# Nanobody replacements at the Ser116–Phe166 face of ACP phosphodiesterase

Target, ACP phosphodiesterase from Actinomycetes: MTYKVAYIIGSLSSTSVNRKLVGAMIADAPQDLEFVEANFSQFPLYSPDLEADYPQVATEFKTILEEADAVLIASPEYDRSIPGGLKNAIDWMGRPWGSNPIGGKPLYVVGASVGSVGAALGQAAVRQTLSFFNPLNMTQPEMFLQANADSFGEDGRFVDAGTQAFVKSAVEAFAEFIRRHA

Starting nanobody: QVQLQESGGGLVQAGGSLRLSCAASGRTFSIRVVGWFRQAPGKEREFVAAIILGFDFPYDADSVKGRFAISRDNAKNTVYLQMNSLKPEDTAVYYCAAQLGIISLTSAESYDYWGQGTQVTVSS

Predicted starting complex, target first:
Amino acid sequence: MTYKVAYIIGSLSSTSVNRKLVGAMIADAPQDLEFVEANFSQFPLYSPDLEADYPQVATEFKTILEEADAVLIASPEYDRSIPGGLKNAIDWMGRPWGSNPIGGKPLYVVGASVGSVGAALGQAAVRQTLSFFNPLNMTQPEMFLQANADSFGEDGRFVDAGTQAFVKSAVEAFAEFIRRHA
Amino acid sequence: QVQLQESGGGLVQAGGSLRLSCAASGRTFSIRVVGWFRQAPGKEREFVAAIILGFDFPYDADSVKGRFAISRDNAKNTVYLQMNSLKPEDTAVYYCAAQLGIISLTSAESYDYWGQGTQVTVSS
Repeated sequence: MTYKVAYIIGSLSSTSVNRKLVGAMIADAPQDLEFVEANFSQFPLYSPDLEADYPQVATEFKTILEEADAVLIASPEYDRSIPGGLKNAIDWMGRPWGSNPIGGKPLYVVGASVGSVGAALGQAAVRQTLSFFNPLNMTQPEMFLQANADSFGEDGRFVDAGTQAFVKSAVEAFAEFIRRHA
Repeated sequence: QVQLQESGGGLVQAGGSLRLSCAASGRTFSIRVVGWFRQAPGKEREFVAAIILGFDFPYDADSVKGRFAISRDNAKNTVYLQMNSLKPEDTAVYYCAAQLGIISLTSAESYDYWGQGTQVTVSS
């Protein structure tokens, strides 16, 4: 009774706080969750012209999502919205016509940024974009964390014990949401 | 800006209870965390409890776990600290504080706004 969680890091930055956030979530996650990254860093910009020679990287990404029981997205906020690379991955995710690797699956959108609003508008844009695919969005707890590299310790957890306790409780809530809808 | 006002402090016998209130006014929609700190004479300010608003996730310091409970009343823009089984060691000025982001629940340096404090004195 192990559930696969595919996770997507919306930032391609080598210093992504959102990658660190997912690391902190995994560190205290229930043992019945297995995590696998769905990575979009090598995607070409979507064009219908490319569908006849469909990119292997997009196939691999969609296979990871299709085989997963749930999806976790940790997203930054670029220009008060969804990062362009993540949006491009979503464009590929919906093609060819009828493709839907996340329909009916639990979805949890989280985020962190150096700003006090914790990438809230970026996360809202991700949720709105993905509503087309009809996932089961876990709306609470909202996770709008203000963080930088110094927020995380050598074990990958948040240095602040209270913040890490919140992150753990959120992952536990997601695990329960997955179990209820499995 | 944000203004915080504590109330409910006072003198109580050991083993007794008090409920502190923190009323927020001003731009309260921006507040993400409300915390309680205390400072006894000659000591540094110590974290007591915090609540992340929205999901209402509470977190208590080990020294008060099981005895104190933080909660809130959305309708009144008020956060409470219920203090039970009080000990003389709990004697301090108690401060309410607020963060606009979720940075660190336990670090006083992460809190942007502070109340004036309310005295709690626990007699033996």

Both chains are numbered sequentially from their first residue shown, so the nanobody positions do not follow an antibody numbering scheme. All structures and binding outcomes below are computed predictions; none has been measured.

## The site

The nanobody meets a mixed surface on the target. One part is a strand, Phe144 to Gln146, flanked by loop residues Ser116, Gln140 and Pro141. The other is loop residue Asp160 and the helix after it, which offers Ala161, Gly162, Thr163, Ala165, Phe166 and Ser169.

In the starting model, two loops of the nanobody do the work. From CDR2, Ile52 and Phe57 cover the target's Phe166, Phe57 also reaches Ala165 and Ser169, Phe55 rests on Pro141, and Tyr59 lies over Gly162 and Ala165. From CDR3, Ile102 pairs backbone to backbone with Gln146 and covers Leu145, Ile103 bonds through its backbone to Thr163, and Ser104, Leu105 and Thr106 gather around Asp160. This design is the first incumbent.

## 1. Replacements at Phe57, Gly101, Ile102 and Leu105

The first mutant has methionine in place of Phe57, alanine in place of Gly101, proline in place of Ile102 and glycine in place of Leu105. Phe57 covers Ala165, Phe166 and Ser169 of the target, while Gly101 makes only slight contact with Ser116 and Gln146. Ile102 holds the target strand, and Leu105 covers Gly162 and bonds through its backbone to Asp160.

Predicted affinity is far lower, and the incumbent stays. The model finds no reliable placement for any of the four new residues. Proline has no backbone N–H to offer a strand, which may contribute, but the four effects cannot be separated.

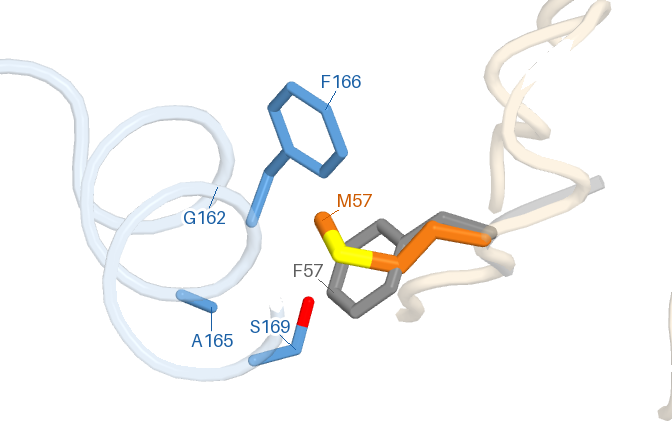
Methionine (orange) in place of the binder's Phe57 (gray), laid onto the earlier design's pose, with the target's Gly162, Ala165, Phe166 and Ser169 in blue. Throughout, dashed lines are the polar contacts of just the one model drawn; the description keeps to bonds found in a majority of the models.

## 2. Replacements at Gly101 and Ser104

This mutant carries serine in place of Gly101 and alanine in place of Ser104. Gly101 has no side chain to give the target's Ser116 and Gln146. Ser104 sits against Asp160 and hydrogen-bonds to it.

The modelled interface improves, and both replacements are carried forward. Ser101 now hydrogen-bonds to the backbone of Ser116 and to Gln146, while Ala104 still rests on Asp160 without the hydrogen bond. The new polar contacts at 101 probably outweigh the one given up at 104, although the pair is only tested together.

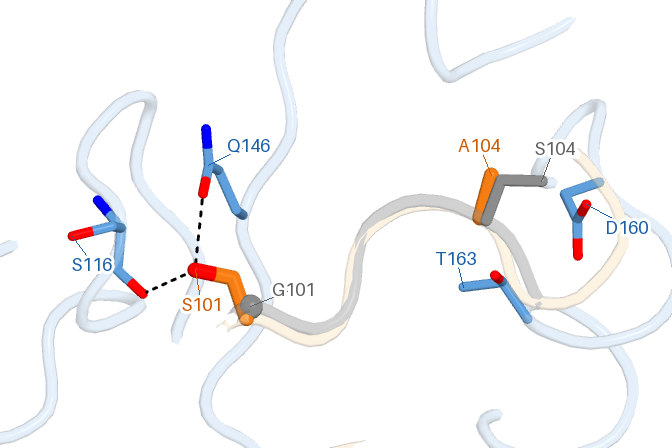
Serine in place of Gly101 and alanine in place of Ser104, with the target's Ser116, Gln146, Asp160 and Thr163.

## 3. Replacements at Phe55, Ser101, Ile103 and Ala104

Here leucine stands in place of Phe55, alanine in place of Ser101, threonine in place of Ile103 and serine in place of Ala104. In the incumbent, Phe55 covers Gln140 and Pro141, Ser101 makes its two hydrogen bonds, Ile103 lies on Gln146 with a backbone bond to Thr163, and Ala104 touches Asp160.

The mutant underperforms the incumbent in silico and is set aside. Leu55 leaves Gln140 and leans on Pro141 and Phe166. Ala101 keeps its packing but loses both hydrogen bonds, Thr103 gains one to Gln146, and Ser104 only packs against Asp160. Alanine's lack of a polar group at 101 is a likely part of the loss.

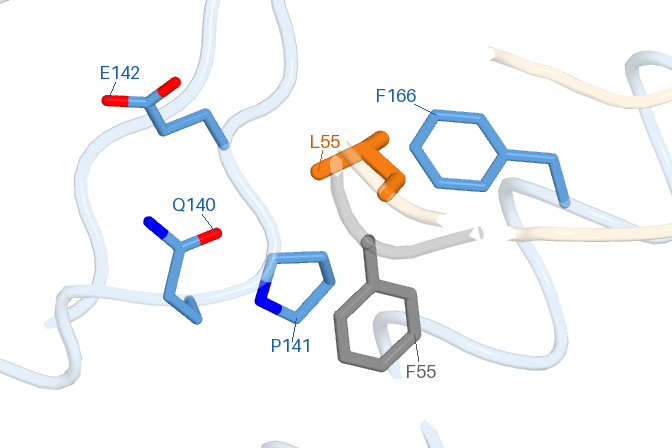
Leucine in place of Phe55, with the target's Gln140, Pro141, Glu142 and Phe166.

## 4. Replacements at Gly54 and Ile103

Serine in place of Gly54 is combined with threonine in place of Ile103. Gly54 has no steady contact with the target. Ile103 packs against Gln146 and holds Thr163 through its backbone.

Together the two are predicted to be harmful, and neither is kept. Ser54 still finds no steady partner. Thr103 retains the old contacts and adds a hydrogen bond to the backbone of Gln146, while the unchanged Ser101 loses its bond to the backbone of Ser116. These small, opposing changes do not clearly explain the result.

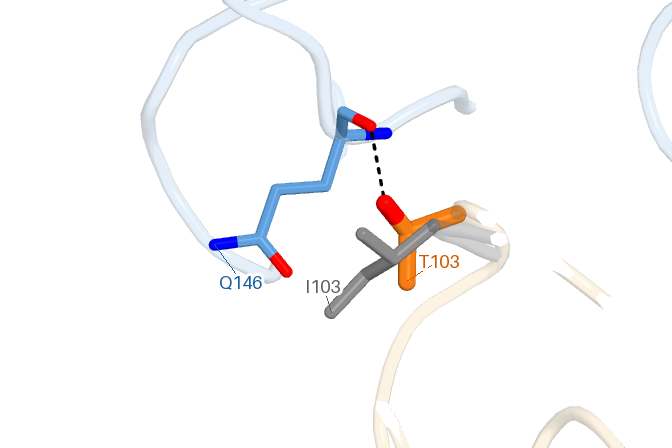
Threonine in place of Ile103, with the target's Gln146.

## 5. Replacements at Tyr59 and Ile103

The next mutant has histidine in place of Tyr59 and leucine in place of Ile103. Tyr59 spreads over Ala161, Gly162 and Ala165 at the start of the target helix; Ile103 is as before.

Predicted affinity is much lower, so the incumbent remains. His59 keeps Gly162 but loses both alanines. Leu103 reproduces the contacts of isoleucine, and Ser101 again loses its bond to the Ser116 backbone. Histidine's smaller, more polar ring probably covers this helix surface less well than tyrosine.

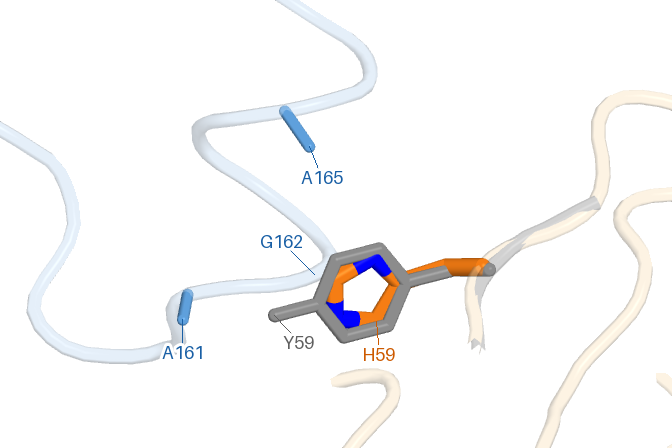
Histidine in place of Tyr59, with the target's Ala161, Gly162 and Ala165.

## 6. Replacements at Leu105 and Thr106

Phenylalanine in place of Leu105 comes with valine in place of Thr106. Leu105 covers Gly162 and bonds through its backbone to Asp160. Thr106 holds Asp160 twice, once through its backbone and once through its side chain.

The modelled interface deteriorates sharply, and both replacements are dropped. Phe105 reaches Thr163 as well as Gly162, but Val106 keeps only the backbone bond and packing. Bonds from Ser101 to the Ser116 backbone and from the backbone of Ile103 to Thr163 also disappear. Valine has no hydroxyl for the acidic Asp160, a plausible part of the cost.

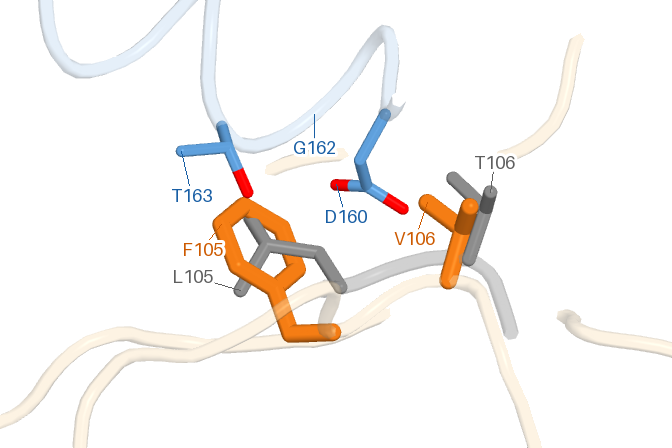
Phenylalanine in place of Leu105 and valine in place of Thr106, with the target's Asp160, Gly162 and Thr163.

## 7. Replacements at Phe55 and Ala104

This mutant pairs leucine in place of Phe55 with serine in place of Ala104. Phe55 lies across Gln140 and Pro141, and Ala104 sits against Asp160.

In silico it falls far short of the incumbent, which stands. Ser104 does recover a hydrogen bond to Asp160, yet Leu55 loses Gln140 and shifts toward Phe166. The likeliest reason is that leucine lacks the flat aromatic ring that suits Pro141 and its neighbor.

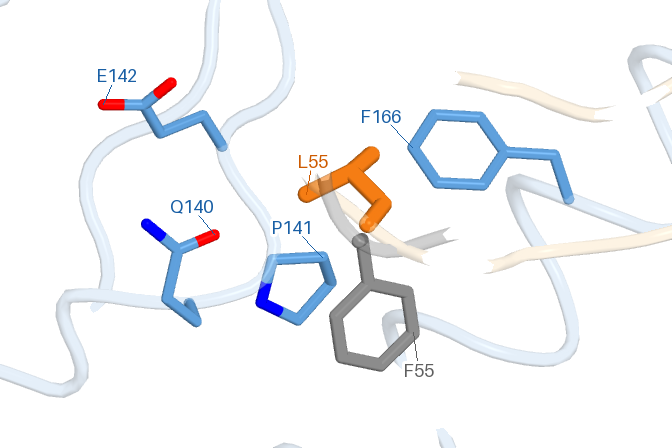
Leucine in place of Phe55, here alongside serine at 104, with the target's Gln140, Pro141, Glu142 and Phe166.

## 8. Replacements at Phe57 and Ser101

Leucine takes the place of Phe57 and methionine the place of Ser101. Phe57 fills the space over Ala165, Phe166 and Ser169, and Ser101 hydrogen-bonds to Gln146 and the backbone of Ser116.

The combination is predicted to be very harmful and is not adopted. Neither new side chain settles into a dependable position in the model. Methionine is larger than serine and cannot replace its hydroxyl, which may matter here, but the loss of the ring at 57 is tested at the same time.

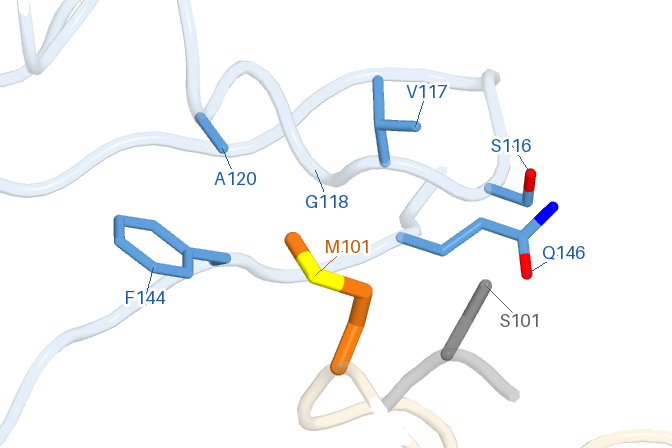
Methionine in place of Ser101, with the target's Ser116, Val117, Gly118, Ala120, Phe144 and Gln146.

## 9. Replacements at Gly54, Ile102, Thr106 and Ser110

Four replacements come together: serine in place of Gly54, valine in place of Ile102, serine in place of Thr106 and aspartate in place of Ser110. Ile102 covers Leu145 and pairs with the backbone of Gln146, and Thr106 grips Asp160. Gly54 and Ser110 lack steady target contacts.

Predicted affinity drops heavily, leaving the incumbent in place. Val102 keeps both contacts of isoleucine. Ser106 keeps both hydrogen bonds but not the packing, Ser54 grazes Gln140, and Asp110 touches nothing steadily. Such modest changes do not account for so large a fall.

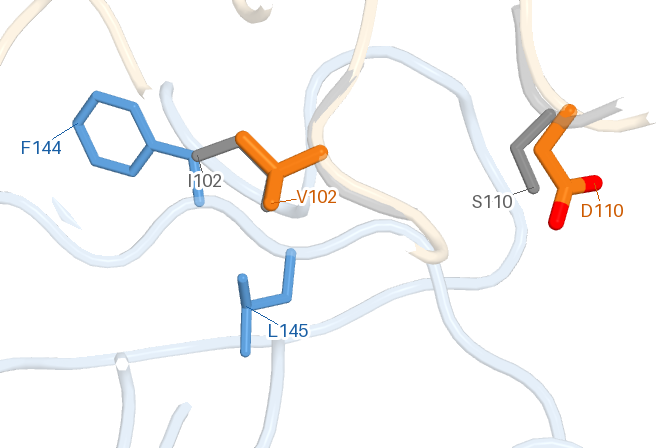
Valine in place of Ile102 and aspartate in place of Ser110, with the target's Phe144 and Leu145.

## 10. Replacements at Ile52 and Phe55

Phenylalanine in place of Ile52 joins tyrosine in place of Phe55. Ile52 rests on Phe166, while Phe55 covers Gln140 and Pro141.

The mutant underperforms in silico, and the incumbent is retained. Phe52 still meets Phe166, but Tyr55 now reaches only Pro141. The bulkier residue at 52 may disturb its neighbors, though this mutant cannot show which replacement is responsible.

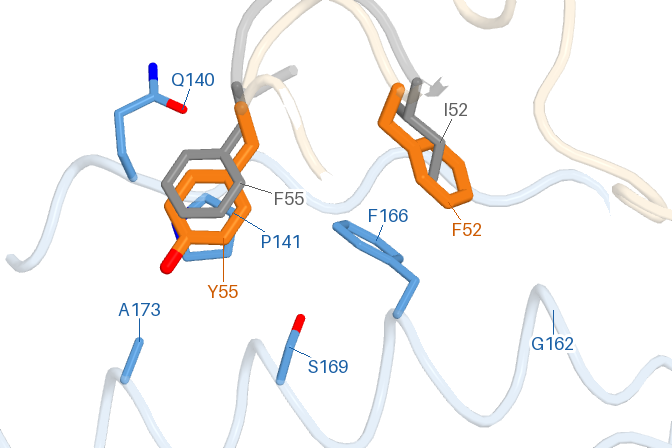
Phenylalanine in place of Ile52 and tyrosine in place of Phe55, with the target's Gln140, Pro141, Gly162, Phe166, Ser169 and Ala173.

## 11. Replacements at Ala104 and Ser107

Histidine in place of Ala104 accompanies tyrosine in place of Ser107. Both original residues are small and lie near Asp160; Ala104 packs against it, and Ser107 makes only glancing contact.

The modelled interface becomes much worse, and both replacements are discarded. The model gives no trustworthy position for either new ring. Crowding is a reasonable inference, since both side chains are far larger than those they replace.

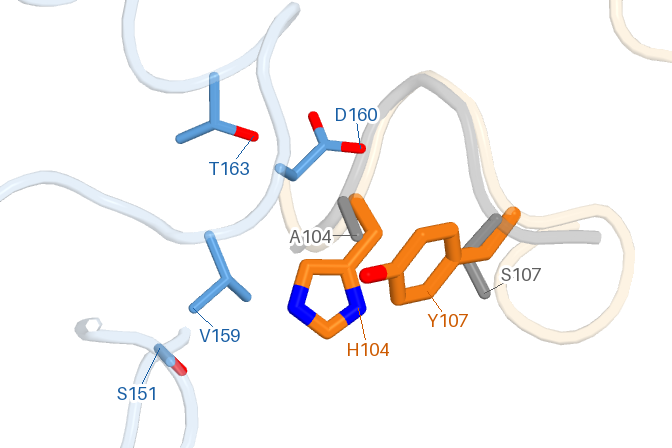
Histidine in place of Ala104 and tyrosine in place of Ser107, with the target's Ser151, Val159, Asp160 and Thr163.

## 12. Replacements at Phe55 and Ser101

Tyrosine in place of Phe55 appears again, now with threonine in place of Ser101. Phe55 covers Gln140 and Pro141, and Ser101 bonds to Gln146 and to the backbone of Ser116.

This mutant outperforms the incumbent in silico and replaces it, with both changes carried forward. Tyr55 holds Gln140 and Pro141 alike. Thr101 keeps the bond to the Ser116 backbone and its packing, but not the bond to Gln146. Tyrosine retains the aromatic ring while adding a polar group, which may suit this mixed patch; the share due to each replacement is unknown.

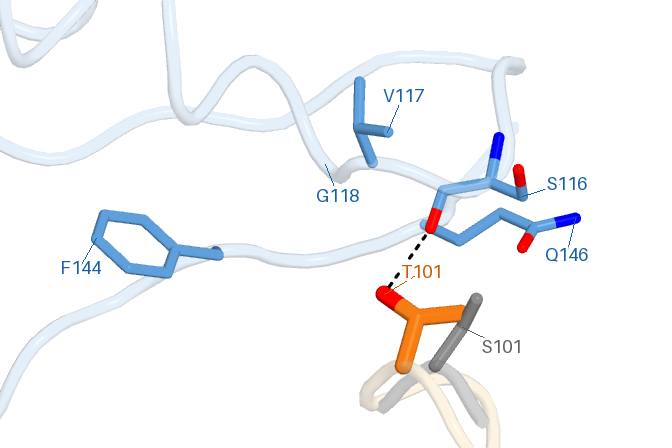
Threonine in place of Ser101, with the target's Ser116, Val117, Gly118, Phe144 and Gln146.

## 13. Replacements at Phe57 and Leu105

Against the new incumbent, leucine in place of Phe57 is combined with aspartate in place of Leu105. Phe57 covers Ala165, Phe166 and Ser169. Leu105 packs on Gly162 and bonds through its backbone to Asp160.

The pair is predicted to be severely harmful, so the incumbent is unchanged. Neither new residue has a reliable place in the model. An aspartate at 105 would bring negative charge close to the target's own Asp160, and repulsion is a likely contributor.

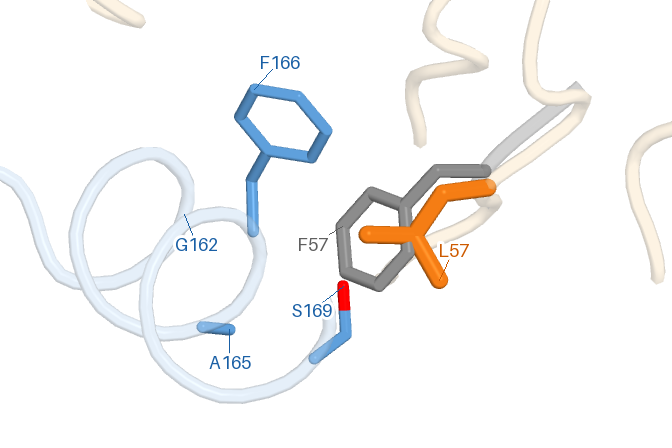
Leucine in place of Phe57, laid onto the earlier design's pose, with the target's Gly162, Ala165, Phe166 and Ser169.

## 14. Replacements at Phe29, Pro58, Thr101 and Ile103

This mutant has serine in place of Phe29, threonine in place of Pro58, serine in place of Thr101 and threonine in place of Ile103. Phe29, in CDR1, and Pro58 make no steady target contact. Thr101 bonds to the Ser116 backbone, and Ile103 packs on Gln146 with a backbone bond to Thr163.

Predicted affinity is higher, and all four replacements enter the incumbent. Ser101 exchanges its bond to the Ser116 backbone for one to Gln146. Thr103 matches the contacts of isoleucine, and the unchanged Leu105 gains packing on Thr163. The contacts shift too little to explain the gain or to credit any single replacement.

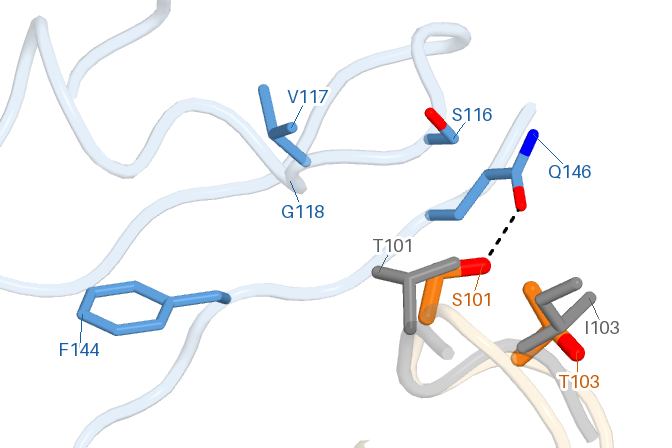
Serine in place of Thr101 and threonine in place of Ile103, with the target's Ser116, Val117, Gly118, Phe144 and Gln146.

## 15. Replacements at Thr103 and Ala104

Asparagine in place of Thr103 is joined by histidine in place of Ala104. Thr103 packs on Gln146 and holds Thr163 through its backbone; Ala104 lies against Asp160.

The two are predicted to be harmful together, and the incumbent is kept. Asn103 adds a hydrogen bond to Gln146, and His104 still packs on Asp160. Ser101 regains its bond to the Ser116 backbone, and Ile102 now touches Phe166. The mutant thus gains contacts yet scores no better for them, and the contacts do not say why.

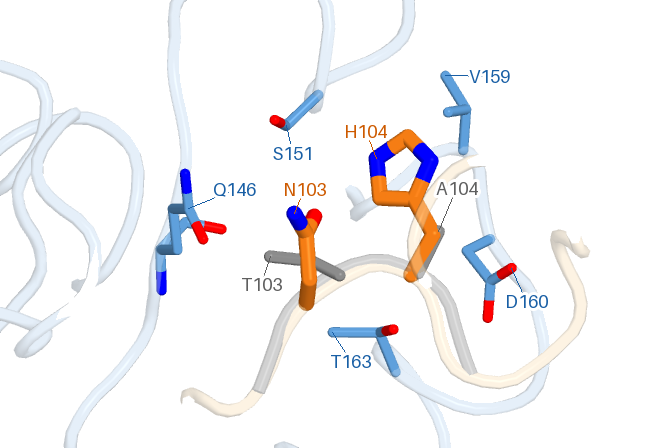
Asparagine in place of Thr103 and histidine in place of Ala104, with the target's Gln146, Ser151, Val159, Asp160 and Thr163.

## The best design

The best design is the mutant from section 14. Relative to the start, it has serine in place of Phe29, tyrosine in place of Phe55, threonine in place of Pro58, serine in place of Gly101, threonine in place of Ile103 and alanine in place of Ser104. Its predicted affinity is far higher than that of the starting nanobody, and its interface is modelled with confidence.

Best nanobody: QVQLQESGGGLVQAGGSLRLSCAASGRTSSIRVVGWFRQAPGKEREFVAAIILGYDFTYDADSVKGRFAISRDNAKNTVYLQMNSLKPEDTAVYYCAAQLSITALTSAESYDYWGQGTQVTVSS

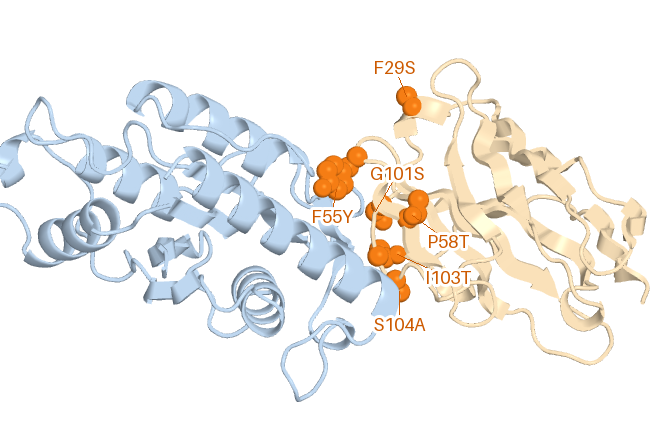
The whole final complex, with the target in pale blue, the binder in pale orange and the side chains that differ from the start as orange spheres.

## What this target favors in a binder

The predictions favor a CDR2 that lays hydrophobic and aromatic side chains over the target's helix and Pro141. Phe57 is the center of this patch: methionine and leucine there appear only in mutants with large predicted losses, though always beside other replacements. Tyr59 covers the start of the helix, and histidine looks like a poor substitute. Position 55 favors an aromatic residue, phenylalanine or tyrosine, over leucine. Ile52 suits Phe166, and the one larger replacement tried there brings no gain.

In CDR3, position 101 favors a small hydroxyl-bearing residue, serine or threonine, facing Ser116 and Gln146; alanine and methionine occur only in losing combinations. Ile102 is best left alone, since proline and even valine accompany large losses. Position 103 is more permissive: threonine appears in both better and worse mutants, so its own effect remains open.

Around Asp160, the predictions favor a small residue at 104, leucine at 105 and threonine at 106. A hydrogen bond from the side chain at 104 seems dispensable. What to avoid is bulk at 104 and 107, negative charge at 105, and loss of the hydroxyl at 106, each a cautious lesson because no replacement is tested alone. More contacts do not guarantee a better prediction, so a gained hydrogen bond should be weighed against the fit of the whole loop.